Designing a minibinder against a PTS lactose/cellobiose transporter subunit IIA

The target, a PTS subunit IIA from Metabacillus: MVQEKRRIKIVQDLELIPFQIISEVGAARSSFMEALMHGRKGEYAEAKEKVLEAQAYLSAGHKVHAGLVQKEAAGEEVKVTLLMVHAEDLMITTETMGEMVKEMIHMYKEFRRS

The starting binder, 64 residues long: MSPARALKLRFLRFVMKKYGLNGNEAKARAKARAGYRSLGLFDDDDEPQVEADIARVMRELRAE

Predicted structure:
């Protein structure tokens, strides 16, 4: 059985949910920076691979967060801590970072054509 | 041990246990460093210890 087919495990322990989001989103941020490095060197296939990898990590983080939102919508109390706020701000800023990284890679391609 | 350091060690243990014991140690360490640095907003003086803390956590996990 291939490891990349493992389903995202949604952690229901509210103490550990921020940790899971932070770890996945942190990995996404690292992969986005690697993509940018490859784009800067003209290594566009490698850059695309790293963008896809980063998006998979970001999606894993979003899935964990969505599980928490669903519990709150169903009437369960969800405790909000500064750690959870931090996890959410990392997630949101990484979404923006990803869009900018993709645009920057396109810019590298355009500049090399000219 | 300060509460901020205890939080960071719990984070490292979570990451290394979830990702580091199944042959993905290099990726797990990268996730640990990235997340640990983001947690530094709560304790600025602990960042130089991240590699030592990862090593400690891995030793403890392997002994279980």
């Amino acid at each position: 059985m291939v490891q990349e087919k493992r389903r995202i495990k949604i952690v229901q322990d509210l103490e550990l949910i921020p940790f899971q989001i932070i770890s996945e989103v942190g990995a996404a941020r690292s992969s986005f920076m690697e993509a940018l490095m490859h784009g800067r060197k003209g290594e566009y296939a490698e850059a695309k691979e790293k963008v896809l990898e980063a998006q998979a990590y970001l999606s894993a983080g979003h899935k964990v967060h969505a599980g928490l939102v669903q519990k709150e919508a169903a009437g369960e109390e969800v405790k909000v801590t500064l750690l959870m706020v931090h996890a959410e701000d990392l997630m949101i800023t990484t979404e923006t970072m990803g869009e900018m990284v993709k645009e920057m890679i396109h810019m590298y391609k355009e500049f090399r054509r000219s | 041990m300060s509460p901020a350091r205890a939080l960071k060690l719990r984070f490292l243990r979570f990451v290394m246990k979830k990702y580091g014991l199944n042959g993905n140690e290099a990726k797990a360490r990268a996730k640990a460093r990235a997340g640990y640095r983001s947690l530094g907003l709560f304790d600025d003086d602990d960042e130089p210890q991240v590699e030592a803390d990862i090593a400690r956590v891995m030793r403890e996990l392997r002994a279980e």

The site lay mainly along the target helix bearing Phe19, Ser23 and Glu24, with target Tyr57, His86 and Leu90 nearby. The binder met it with its first two helices. All structures and binding effects described here were computed, and none was measured. Each mutant was made from, and compared with, the parent sequence, meaning the best design up to that point. Residues belong to the binder unless marked as the target's.

1. The first mutant combined Leu7 to Val, Arg10 to Tyr, Phe14 to Tyr and Gly35 to Ile. The first three old residues surrounded target Phe19, Arg10 also paired with target Glu15, and Gly35 grazed target Ile22. The set was predicted to be harmful. No reliable binding pose emerged, so no one substitution could be blamed.

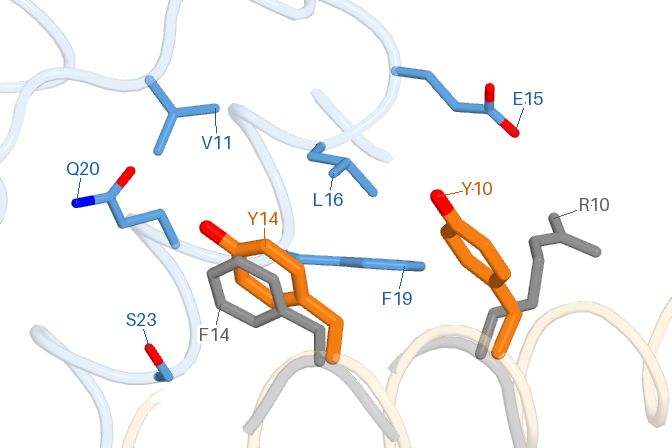
Phe14 to Tyr and Arg10 to Tyr are overlaid on the parent pose near target Glu15 and Phe19, with old side chains gray, new ones orange and target residues blue. Dashes in these pictures mark polar contacts in a single prediction; a bond that most other predictions lack is treated as absent in the text.

2. Phe11 to Val, Lys31 to Tyr and Ser38 to Trp came next. Phe11 had covered target Phe19, Ile22 and Ser23, Lys31 had paired with target Glu24, and Ser38 had hydrogen-bonded to target His86. This mutant scored below the parent, with its placement uncertain. Tryptophan may have been too bulky for serine's place.

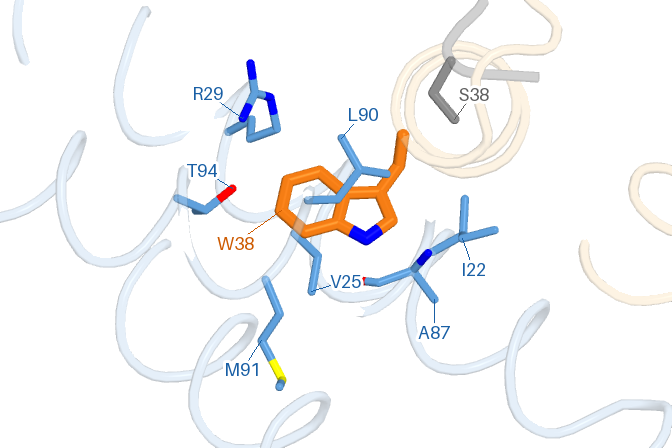
Ser38 to Trp is overlaid on the parent pose near target Ile22, Leu90 and Met91.

3. Leu7 to Ala and Phe11 to Tyr altered two neighbors of target Phe19. With them came Tyr19 to Met, replacing a hydrogen-bond partner of target Glu24, and Leu41 to Asp, at the fringe of target His86. The result was a predicted loss, without a dependable pose. Reduced hydrophobic coverage was one possible cause.

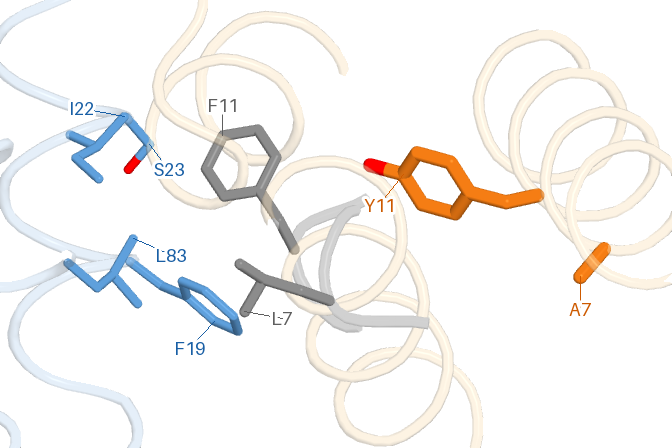
Phe11 to Tyr and Leu7 to Ala are overlaid on the parent pose beside target Phe19, Ile22 and Leu83.

4. Phe14 to Tyr was paired with Lys18 to Pro. Both old residues touched target Gln20, and Phe14 also met target Leu16 and Phe19. The mutant was predicted to bind more weakly and could not be placed with confidence. Proline lacks a backbone amide hydrogen and may have disrupted the first helix.

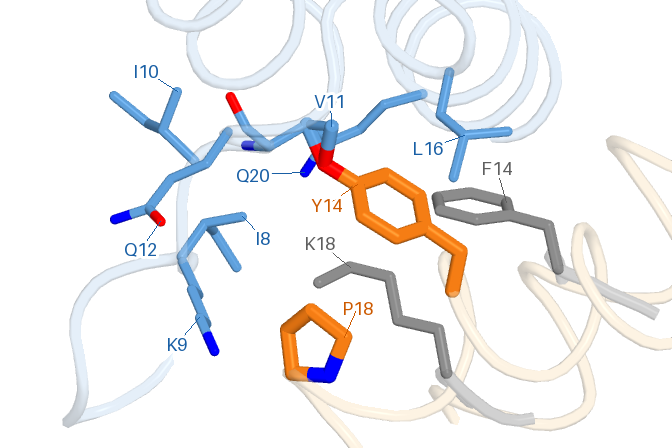
Phe14 to Tyr and Lys18 to Pro are shown with target Val11, Leu16 and Gln20.

5. This mutant carried Arg10 to Ile, Phe11 to Tyr, Lys31 to Glu and Ala34 to Glu. Arg10 and Lys31 had formed salt bridges with target Glu15 and Glu24, while Phe11 and Ala34 had rested on target Phe19 and Gly26, respectively. It scored below the parent, and its pose was unresolved. Glu31 might have repelled target Glu24.

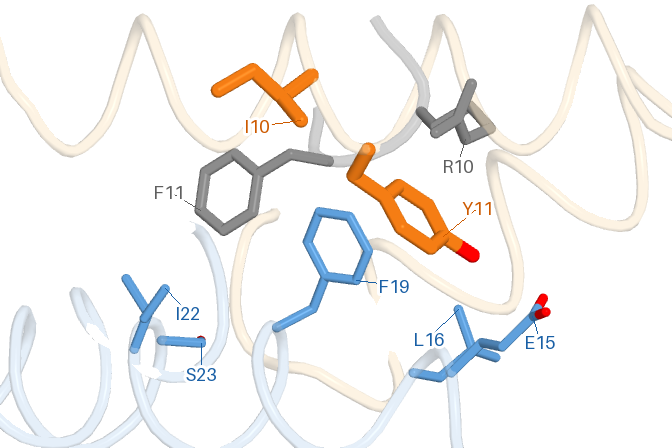
Phe11 to Tyr and Arg10 to Ile are shown with target Glu15, Phe19 and Ile22.

6. Tyr19 to Phe and Lys31 to Ala replaced two polar partners of target Glu24, while Ala34 to Asn changed the residue over target Gly26. Together they were predicted to be helpful and entered the parent sequence. Phe19 packed against target Ser23, Ala27 and Tyr57, Ala31 met target Ala27, and Asn34 hydrogen-bonded to the backbone of target Gly26. Lys18 took over the salt bridge, and Lys27 reached target Ala27 and Ser30. Smaller side chains at 19 and 31 may have let the helices settle closer.

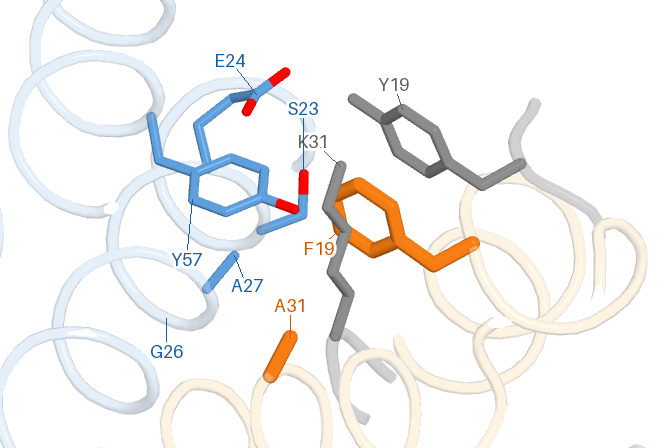
Lys31 to Ala and Tyr19 to Phe are shown with target Ser23, Glu24, Ala27 and Tyr57.

7. Phe14 to Tyr returned, alongside Tyr36 to Leu, Asp43 to Thr and Glu64 to Gln. Only Phe14 had made steady contact, with target Leu16, Phe19, Gln20 and Ser23. The mutant scored above the parent and replaced it. Tyr14 kept all but the serine contact and Leu39 gained target His86, while Phe11 and Phe19 lost some packing. These shifts did not clearly explain the gain, but Tyr14 was evidently tolerated.

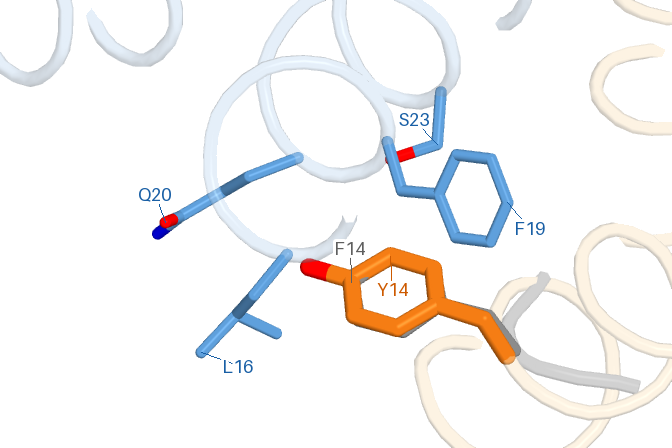
Phe14 to Tyr is shown against target Leu16, Phe19, Gln20 and Ser23.

8. Lys8 to Tyr and Gln49 to Glu changed two residues with no lasting target contact. The pair gave a predicted gain and was kept. Neither new residue touched the target steadily, although Phe19 regained target Tyr57, so any effect was probably indirect.

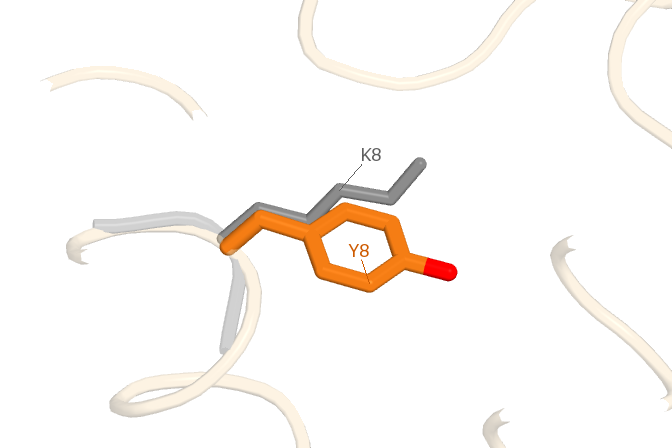
Lys8 to Tyr is shown, with no target residue near enough to draw.

9. Arg10 to Ile, Tyr14 to Ile, Lys27 to Leu and Leu39 to Met were combined. Arg10 and Tyr14 had touched target Phe19, and Leu39 target His86. Lys27 by now hydrogen-bonded to target Ser30 and Ser31 and paired with target Glu34 and Glu53. The mutant was predicted to bind much more weakly, with no trustworthy pose. Leucine could not supply lysine's polar network, a plausible contributor.

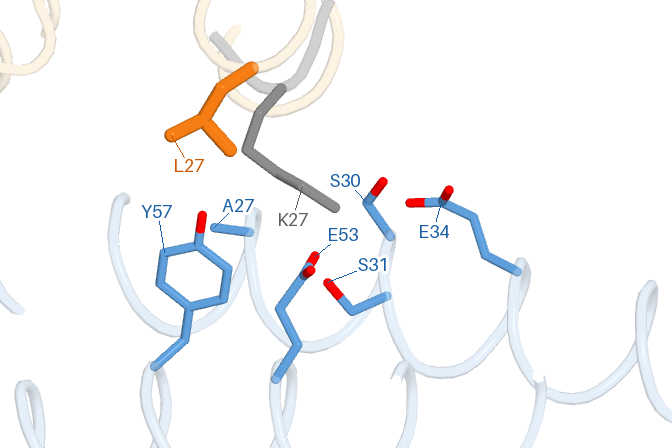
Lys27 to Leu is overlaid on the parent pose among target Ser30, Ser31, Glu34 and Glu53.

10. Phe11 to Ile and Tyr14 to Ile replaced two rings lying on target Phe19. Lys18 to Arg altered a partner of target Ser23 and Glu24, and Ser38 to His a partner of target His86. A large predicted loss followed, and the pose was uncertain. Branched isoleucines may have covered the target's ring poorly.

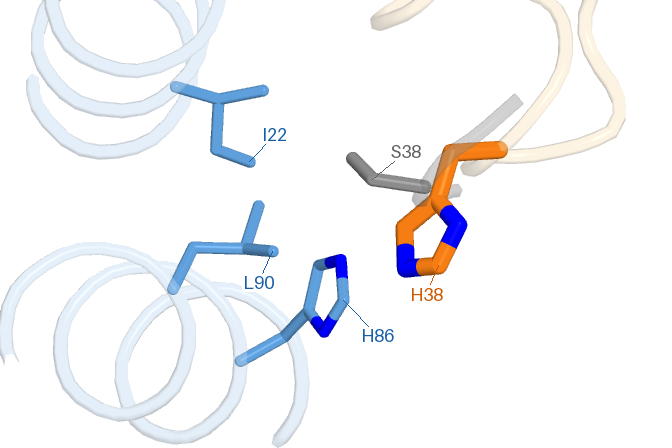
Ser38 to His is shown with target Ile22, His86 and Leu90.

11. Leu7 to Arg changed a contact with target Phe19, and Asn34 to Glu replaced the hydrogen-bond partner of target Gly26. The mutant scored far below the parent. Arg7 and Glu34 formed new salt bridges with target Glu15 and Arg29, but the backbone hydrogen bond vanished, as did Lys18's bond to target Ser23. Exposed charge pairs may have been poor compensation.

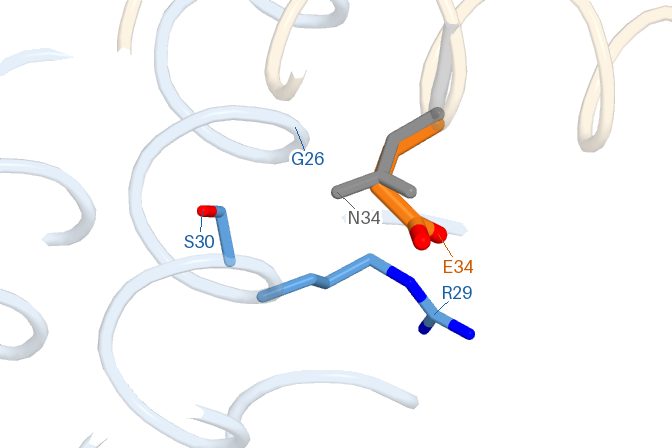
Asn34 to Glu is shown with target Gly26, Arg29 and Ser30.

12. Arg10 to Lys, Phe19 to Tyr and Asn34 to Ser altered partners of target Glu15, Tyr57 and Gly26, respectively. The combination was predicted to be harmful. Lys10 kept the salt bridge, Tyr19 traded target Tyr57 for a hydrogen bond to target Glu24, and Ser34 only brushed the surface. Serine was probably too short to bond as asparagine had.

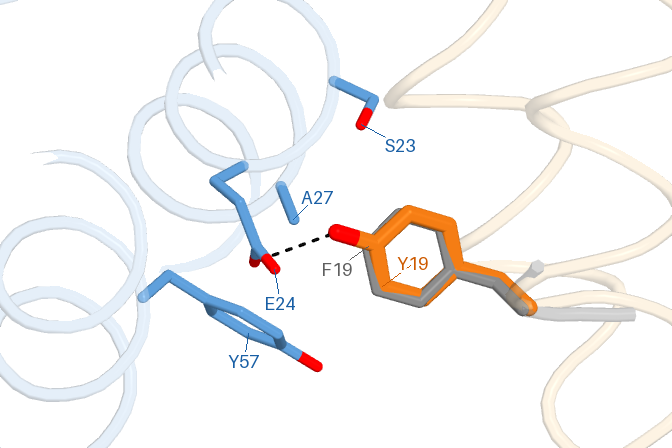
Phe19 to Tyr is shown with target Ser23, Glu24, Ala27 and Tyr57.

13. Phe42 to Met and Pro48 to Asp involved residues without steady target contacts. They were predicted to be harmless but no better, and were not kept. Both stayed off the interface, though Lys18 lost its bond to target Ser23.

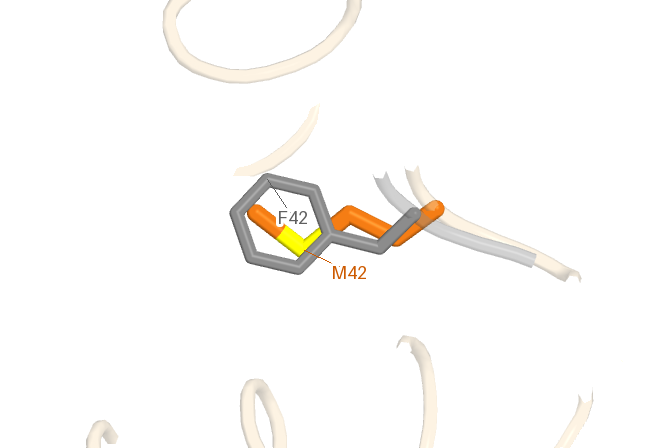
Phe42 to Met is shown, with no target residue within drawing range.

14. Ala30 to Pro and Leu39 to Phe changed residues that grazed target Ser30 and leaned on target His86, respectively. Binding was predicted to be much weaker. Yet Pro30 packed against target Ser30, and Phe39 additionally reached target Phe19, Ile22 and Leu83. Strain from a proline within the helix, or crowding by the ring, may have outweighed the added contacts.

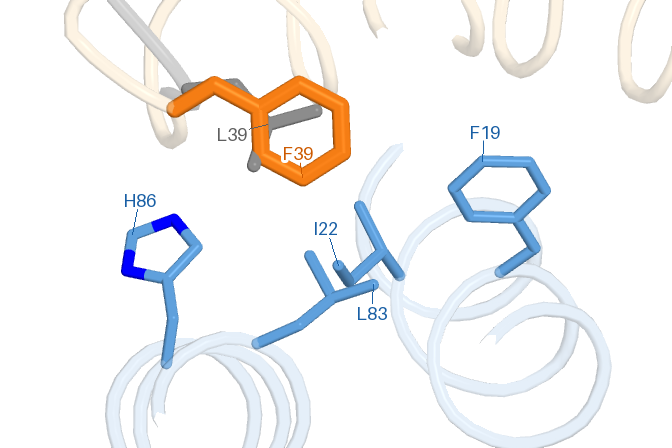
Leu39 to Phe is shown among target Phe19, Ile22, Leu83 and His86.

15. Leu7 to Arg, Arg10 to Lys and Tyr14 to Gln changed three residues around target Phe19, while Lys18 to Phe replaced the partner of target Glu24. This mutant scored far below the parent and had no convincing pose. Polar residues at 7 and 14 may have suited the hydrophobic patch badly.

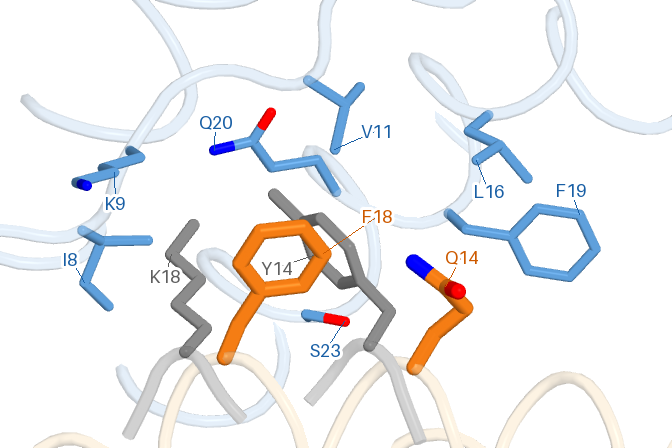
Lys18 to Phe and Tyr14 to Gln are shown with target Leu16, Phe19 and Gln20.

16. Val15 to Leu, Ala31 to Val, Asn34 to Asp and Leu39 to Asn affected residues facing target Ser23, Ala27, Gly26 and His86, respectively. The predicted loss was large, and the placement unreliable. Aspartate cannot normally donate a hydrogen bond as asparagine does, and the larger residues at 15 and 31 may have crowded the site.

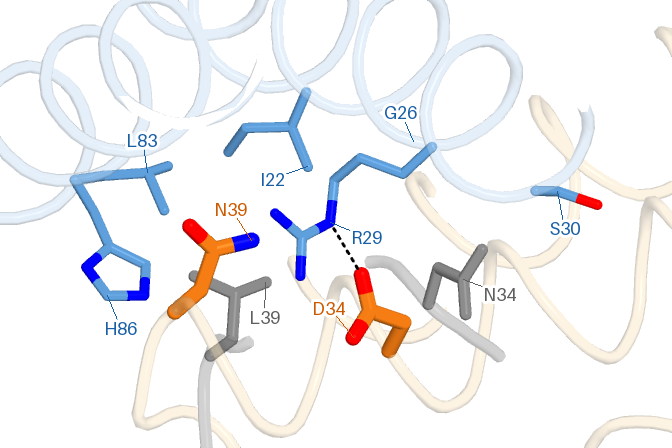
Leu39 to Asn and Asn34 to Asp are shown with target Gly26, Arg29 and His86.

17. Ile54 to Val and Val57 to Ile lay in the third helix, without steady target contact. The mutant scored level with the parent and was set aside. Phe11 picked up target Ser23, but the conservative substitutions themselves stayed clear of the target.

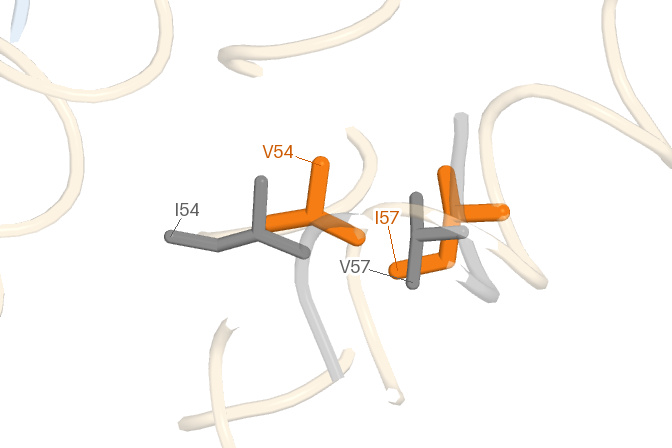
Ile54 to Val and Val57 to Ile are shown, with no target residue close by.

18. Lys18 to Thr was paired with Phe19 to Met. Lys18 had bonded to target Ser23 and Glu24, and Phe19 had packed against target Ser23 and Tyr57. The mutant was predicted to bind more tightly and became the parent sequence. Thr18 made no steady contact, Met19 lay on target Ser23 and Ala27, and Phe11 and Val15 closed onto target Ser23. Closer packing may have outweighed the lost salt bridges of Lys18 and Arg10 and a lost backbone hydrogen bond at Ser38.

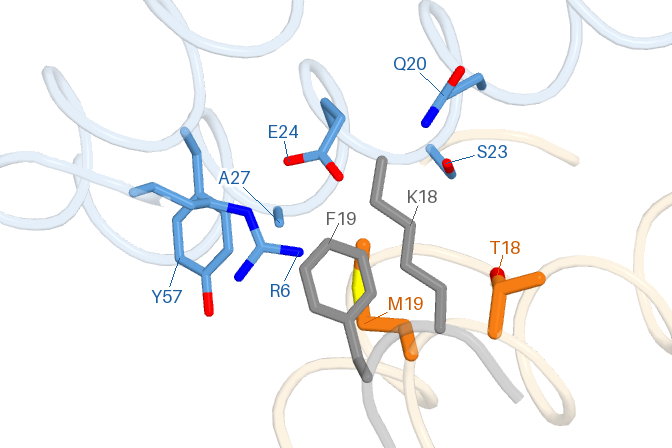
Phe19 to Met and Lys18 to Thr are shown with target Ser23, Glu24, Ala27 and Tyr57.

Mutant 18 was the best overall, carrying the substitutions of mutants 6, 7 and 8 except where Met19 superseded Phe19. It scored far above the start, with a confidently predicted interface.

Its sequence: MSPARALYLRFLRYVMKTMGLNGNEAKARAAARNGLRSLGLFTDDDEPEVEADIARVMRELRAQ

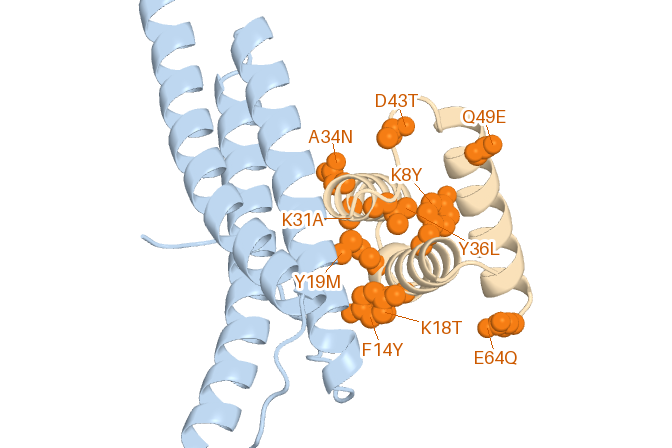
The final complex is shown with the target pale blue, the binder pale orange and side chains differing from the start as orange spheres.

Because substitutions always came in groups, the preferences of single positions remained inferences. The predictions favored covering target Phe19 with Leu7, Arg10 and aromatic rings at 11 and 14, and meeting target Ser23 and Ala27 with nonpolar Val15, Met19 and small Ala31. They favored polar groups at particular spots: Lys27 among target Ser30, Ser31, Glu34 and Glu53, Asn34 at the backbone of target Gly26, and small Ser38, beside Leu39, at target His86. Salt bridges to target Glu15 and Glu24 appeared dispensable. The predictions argued against new prolines within the binding helices, bulky residues at 38, acidic residues at 34, and giving up the rings at 11 and 14.